An arginine sits partway along the first strand of this bacterial cupin domain-containing protein, with a phenylalanine on either side. It offers a binder both a backbone to pair with and a long, charged side chain to lean on. The binder here is a 122-residue nanobody. All structures and binding outcomes below are computed, and none is measured.

Target sequence: MVVEFRFAEKGAEGKLHHHPHIQSTYVKSGRFEFSVDGEKTIVKAGDSFVIPSNVVHGCVCLEPGELIDSFTPRRDDFLV

Starting nanobody: QVQLQESGGGLVQAGGSLRLSCAVSGSDLTIYELDWYRQAPGKQRELVASLYSDGSTDYADSVKGRFTITRDNAKNTVYLQMNSLKPEDTAVYYCHALLKLIGSRLVMEYYWGQGTQVTVSS

The predicted pose of the binder on its target:
Amino acid sequence: MVVEFRFAEKGAEGKLHHHPHIQSTYVKSGRFEFSVDGEKTIVKAGDSFVIPSNVVHGCVCLEPGELIDSFTPRRDDFLV
Amino acid sequence: QVQLQESGGGLVQAGGSLRLSCAVSGSDLTIYELDWYRQAPGKQRELVASLYSDGSTDYADSVKGRFTITRDNAKNTVYLQMNSLKPEDTAVYYCHALLKLIGSRLVMEYYWGQGTQVTVSS
Repeated sequence: MVVEFRFAEKGAEGKLHHHPHIQSTYVKSGRFEFSVDGEKTIVKAGDSFVIPSNVVHGCVCLEPGELIDSFTPRRDDFLV
Repeated sequence: QVQLQESGGGLVQAGGSLRLSCAVSGSDLTIYELDWYRQAPGKQRELVASLYSDGSTDYADSVKGRFTITRDNAKNTVYLQMNSLKPEDTAVYYCHALLKLIGSRLVMEYYWGQGTQVTVSS
């Protein structure tokens, strides 16, 4: 399942959370500080990474942009 | 322009009640998940209450039994009912939301509200 996440302004934030689904994130545009398992990394357009099952993660938007997230298995909670 | 608009803050005496609202304006986006945070002067912002997509809720220990988060899907609005207020509840309260686009595309958007001041006097 592929989901587009949009961050319209600097300081917009993806809340720290976890889920059983494996997440592959591609940075379509912008710049973000990601926290993955407590480790922070700056990522920008063209970067990609994988978040393993149930690893705590979140982000802060540093420059407005979009993330493309692929989830395996499908996030059924987004379909309702 | 999409905005989260908080309202309902103000000055209240200890033991009193307030109801905060967070409403989405200006879009085809609906509230998928919503959190209330608060920030007192000189302190870090802290999570107060969450409403998840499955209807479940979670509360900080300091507010359990006093605060209740609810939603009105028809108004695209989430409420925080705050009862038995204490001076230590004094803070700027922020809503934070994950919004979902209505339609066939899976598009999600993260937003902060601008905050509303809650002041509890003894």

Numbering runs sequentially along each chain, without an antibody scheme. In the starting model, the binder's CDR3 loop lies alongside the target strand, with L106, M108 and Y110 making backbone hydrogen bonds to target E4 and R6. Binder L98, M108 and Y110 gather around target F5, while binder Y32 and K100 reach the target's C-terminal end. Salt bridges join binder D35, R45, R105 and E109 to target K15, E13, E4 and R6, respectively.

Each round mutates the working design, meaning the best binder so far, and its mutations carry forward only if the prediction improves.

Round 1 changes Y to S at position 52, R to K at 105 and M to L at 108. Modelled binding moves sharply downward from the working design. M108 had nestled against target V3, F5 and F78, R105 paired with target E4, and Y52 only grazed target K15. Branched leucine may fit less easily than flexible methionine, but the variant cannot be placed reliably, so its contacts are unknown.

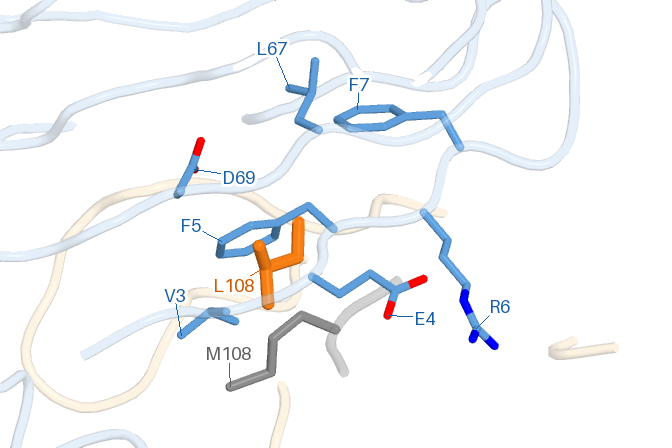
M to L at 108, overlaid on the working design's pose, with the old side chain gray, the new one orange and target residues, including V3 and F5, blue. Throughout, dashed lines are the polar contacts of just the one model drawn; a bond that most other predictions lack is treated as absent in the text.

Round 2 tries L to V at position 98 and Y to E at 110. For predicted binding, this is a long step backward. Both original residues touched target F5, and Y110 also covered target F7, E13 and G14. No dependable pose emerges, plausibly because the pair removes hydrophobic surface and brings an acid near target E13.

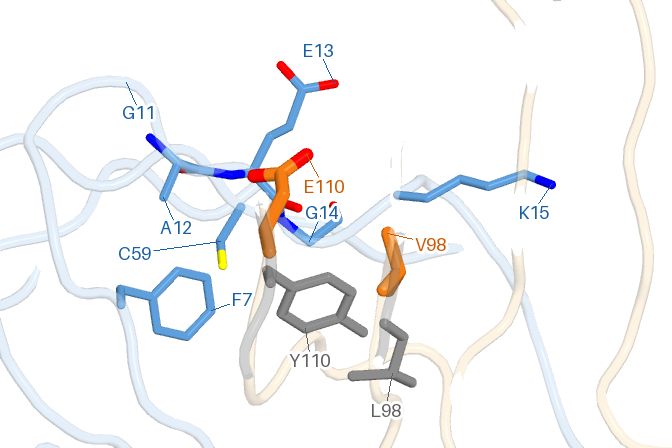
Y to E at 110 and L to V at 98, overlaid on the earlier pose near target F7, E13 and G14.

Round 3 combines Y to A at position 32, K to R at 100 and Y to F at 110. The result is predicted to be a poorer binder than the working design. F110 keeps the tyrosine's contacts, but A32 gives up hydrogen bonds to target D77 and packing against D77 and F78. R100 holds the backbone of target F78 while releasing V80, and binder E109 loses its salt bridge. The missing ring at 32 is a reasonable suspect.

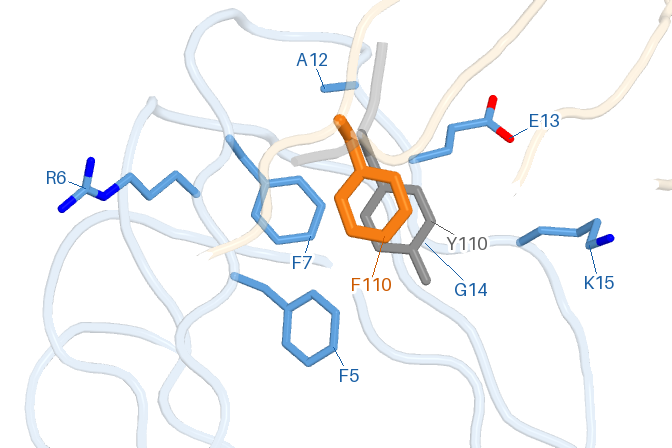
Y to F at 110, beside target F5, F7 and E13.

Round 4 brings Y to W at position 52, L to F at 98 and Y to E at 110. This variant is expected to associate far less readily, and its placement is uncertain. Glutamate again replaces the ring beside target E13, though extra bulk near target F5 or K15 could also hurt.

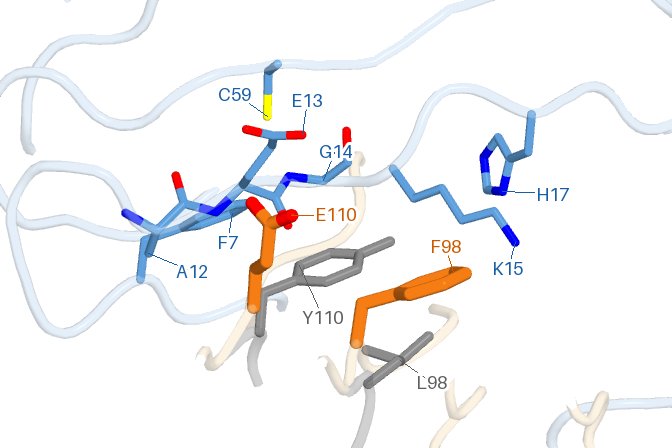
Y to E at 110 and L to F at 98, superimposed on the earlier pose near target F7, E13 and K15.

Round 5 changes D to Q at position 35, E to Y at 109 and Y to T at 110. Together they greatly destabilize the modelled complex, leaving no trustworthy pose. The acids that paired with target K15 and R6 vanish along with the ring, so charge pairing and packing may both suffer.

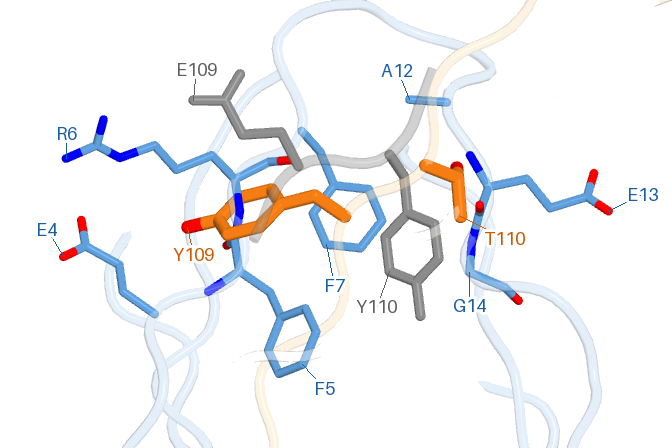
Y to T at 110 and E to Y at 109, overlaid on the earlier pose near target R6, F7 and E13.

Round 6 tests K to S at position 100, Y to A at 110 and Y to V at 111. Per the model, binding moves downward. A110 retains the backbone bond to target R6 and still touches F7, but no longer reaches F5, E13 or G14. S100 lets go of the target's tail, V111 loses target A8, and the E109 salt bridge disappears. The smaller side chains seem to leave a thinner interface.

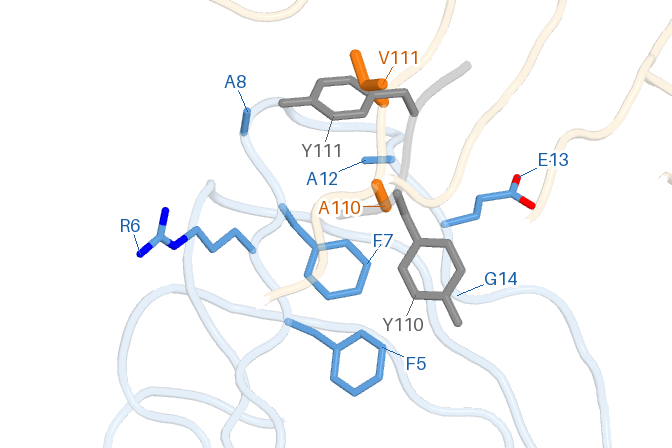
Y to A at 110 and Y to V at 111, with target R6, F7 and A8.

Round 7 introduces K to L at position 100, L to W at 106 and Y to L at 110. In predicted binding, it is a major step back. Leucine cannot make K100's side-chain hydrogen bonds to target F78 and V80, and tryptophan may crowd the spot L106 filled among target M1, V3 and L79. Without a reliable pose, these remain inferences.

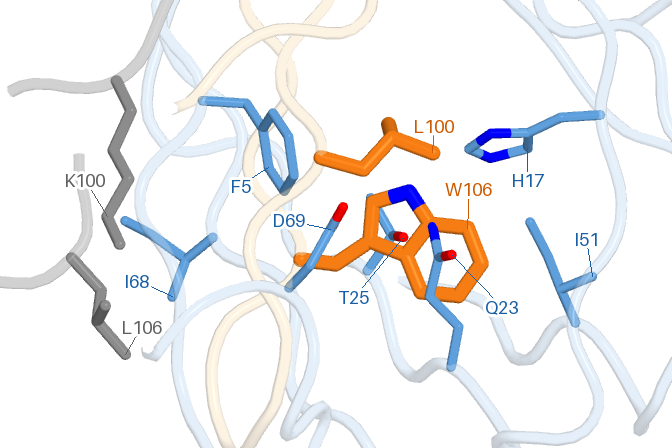
L to W at 106 and K to L at 100, laid onto the earlier pose with target F5, H17 and D69.

Round 8 pairs L to Y at position 98 with V to H at 107. The prediction is a much poorer binder, with no settled placement. L98 had rested on target F5, and V107 against target E4 and R6. Both sites receive larger, more polar rings, which they may struggle to accommodate.

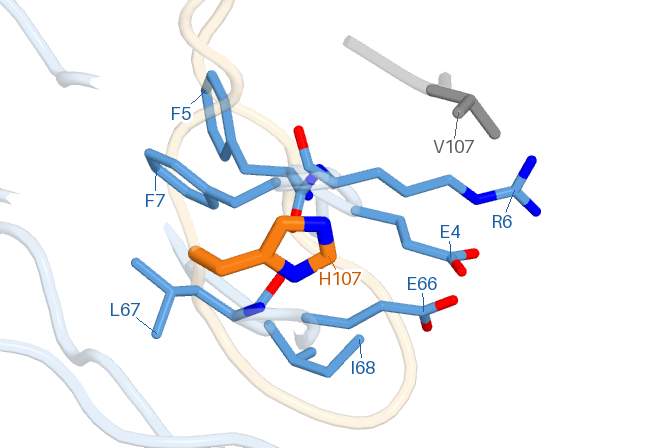
V to H at 107, overlaid on the earlier pose near target E4 and R6.

Round 9 changes D to Q at position 35, L to I at 98 and L to F at 106. The modelled variant associates far less readily and finds no convincing pose. Glutamine lacks the charge that paired with target K15, while the other mutations reshape side chains that met target F5, M1 and V3. Any of them could be responsible.

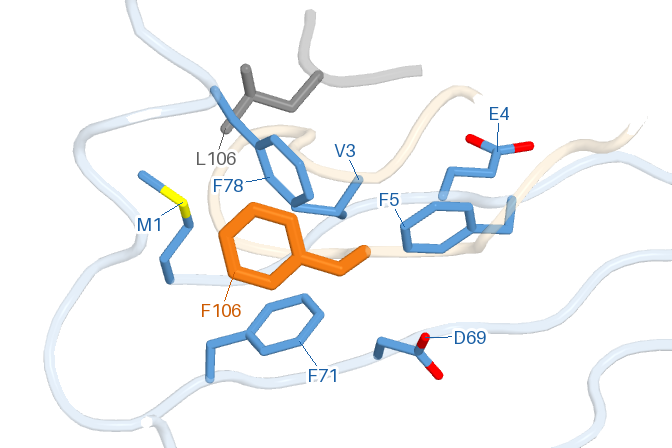
L to F at 106, superimposed on the earlier pose near target M1, V3 and F78.

Round 10 tries V to Q at position 107 and E to Q at 109. The pair is predicted to destabilize the complex severely. Both original side chains lay against target R6, with valine offering a nonpolar surface and glutamate an opposite charge. Glutamine is a weak substitute for either, which may be why no clear pose survives.

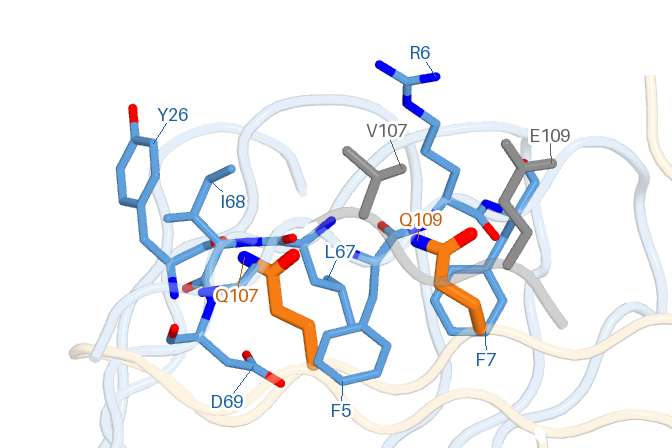
E to Q at 109 and V to Q at 107, overlaid on the earlier pose near target F5, R6 and F7.

Round 11 makes Y to D at position 110 and Y to I at 111. Computed binding falls steeply, and the new contacts cannot be assigned. Y111 had touched target A8. At 110, a short acid seems poorly suited to the target's two phenylalanines and negatively charged E13, echoing the glutamate variants.

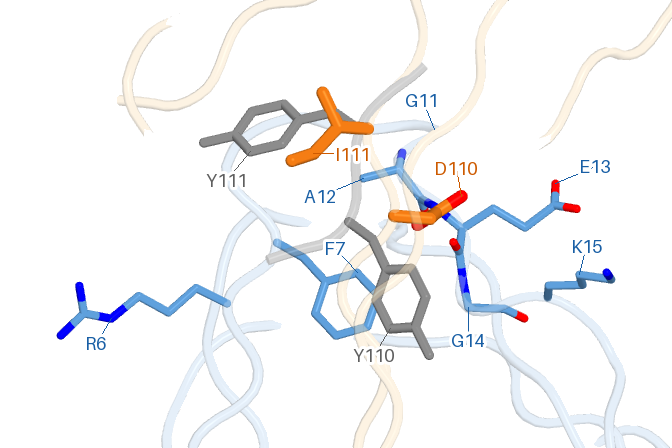
Y to D at 110 and Y to I at 111, laid onto the earlier pose near target F7, E13 and K15.

Round 12 combines D to N at position 35 with S to M at 50. This is a large setback in predicted binding, with no reliable pose. Both residues had engaged target K15, D35 through a salt bridge and S50 through a hydrogen bond. A neutral amide and a greasy methionine probably make a poor home for that lysine's charge.

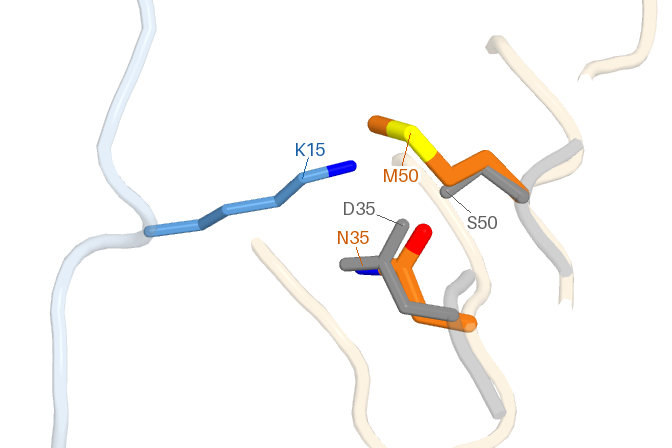
S to M at 50 and D to N at 35, overlaid on the earlier pose beside target K15.

Round 13 changes S to A at position 53 and E to Q at 109. Against the working design, the model expects a far poorer binder and cannot place it securely. S53 had no lasting target contact, so suspicion falls on removing the charge opposite target R6, although an indirect effect of the alanine remains possible.

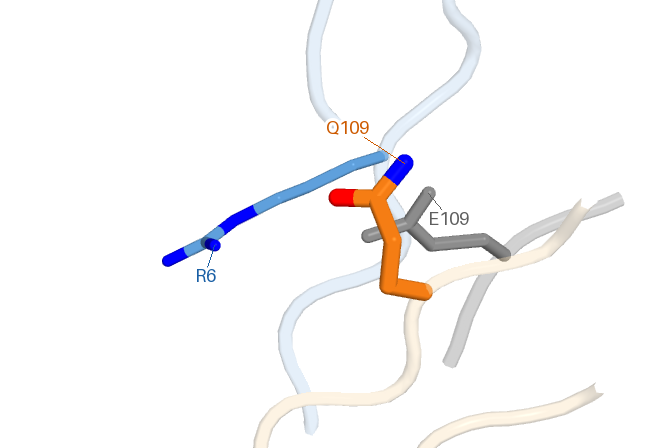
E to Q at 109, beside target R6.

Round 14 tests Y to A at position 32 and V to I at 107. The variant is predicted to associate less readily. I107 preserves the packing against target E4 and R6, whereas A32 again abandons target D77 and F78. Binder S53 gains a hydrogen bond to that aspartate, but binder E33 brings a like charge close to it, and E109 loses its salt bridge. This adds to the circumstantial case for Y32.

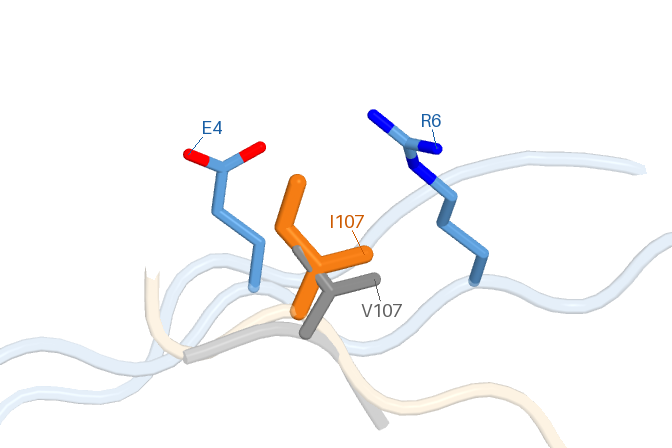
V to I at 107, with target E4 and R6.

Round 15 pairs Y to R at position 52 with E to S at 109. The computed complex is strongly destabilized, and its geometry is unresolved. Serine cannot form a salt bridge with target R6, and an arginine where tyrosine brushed target K15 might add repulsion.

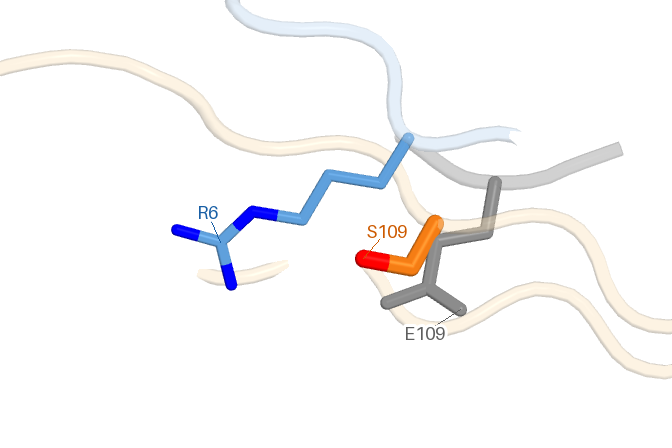
E to S at 109, beside target R6.

Round 16 brings Y to N at position 32, R to H at 105 and M to Q at 108. Predicted binding drops a long way. N32 only skims target F78, and H105 trades the salt bridge with target E4 for packing against M1, F78 and L79. Q108 keeps its backbone bonds and touches target V3 and F5, but loses F78. Contacts shift elsewhere too, and a new salt bridge from binder E33 to target K15 apparently cannot offset the losses.

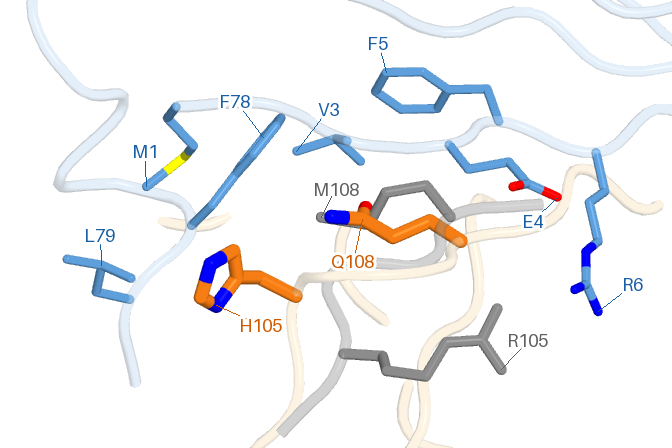
M to Q at 108 and R to H at 105, among target V3, E4, F5 and F78.

Round 17 changes L to I at position 106, Y to W at 110 and Y to R at 111. In predicted binding, this is an improvement, and it becomes the working design. I106 keeps target M1 and V3 but releases L79. W110 holds the backbone bond to target R6, and its packing leaves F5 and extends to K15. R111 exchanges contact with target A8 for a salbridge-forming position beside target E9. The broader ring and new charge pair may outweigh the loss of binder S50's hydrogen bond and E109's salt bridge, though no mutation can be credited alone.

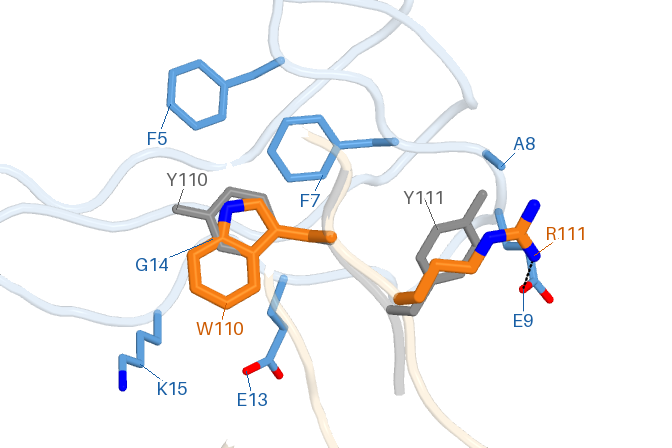
Y to W at 110 and Y to R at 111, with target F7, E9, E13 and K15.

Round 18 tries Y to D at position 52 and R to K at 111. Against the updated working design, the pair is predicted to give a better binder, and both are kept. K111 maintains the salt bridge with target E9. D52 makes no persistent contact where tyrosine grazed target K15, and binder D35 stops packing against that lysine while still pairing with its charge. These contacts do not explain the gain.

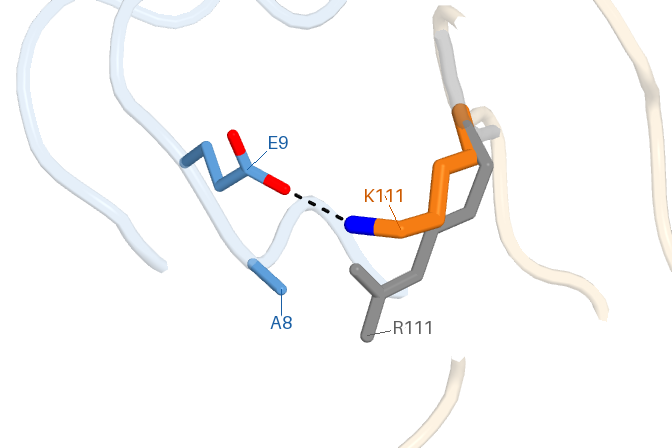
R to K at 111, beside target A8 and E9.

The round 18 variant is the best overall, with far better predicted binding than the start. It carries Y to D at position 52, L to I at 106, Y to W at 110 and Y to K at 111.

Final sequence: QVQLQESGGGLVQAGGSLRLSCAVSGSDLTIYELDWYRQAPGKQRELVASLDSDGSTDYADSVKGRFTITRDNAKNTVYLQMNSLKPEDTAVYYCHALLKLIGSRIVMEWKWGQGTQVTVSS

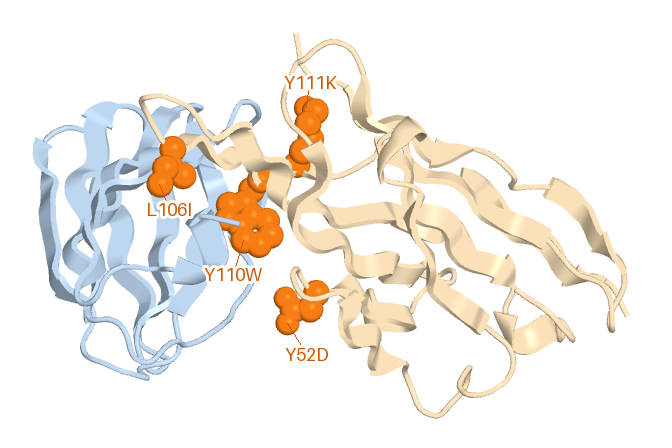
The whole final complex, with the target pale blue, the binder pale orange and side chains that differ from the start as orange spheres.

For this target, the predictions favor a CDR3 that pairs its backbone with target E4 and R6 through positions 106, 108 and 110. They favor a medium aliphatic side chain at 106, methionine at 108 against target V3, F5 and F78, and a large aromatic at 110. Binder L98, V107 and Y32 extend the packing, and K100 holds the target's tail.

Around that core, they favor complementary charges: binder E33 and D35 facing target K15, R105 facing target E4, and a positive residue at 111 facing target E9. Glutamate at 109 also looks worth keeping against target R6, although the best design does without that salt bridge. Because mutations always came in groups, the warnings are tentative: avoid small or acidic residues at 110, bulky rings at 98 and 106, removing the ring at 32, and neutralizing the acids at 35 and 109.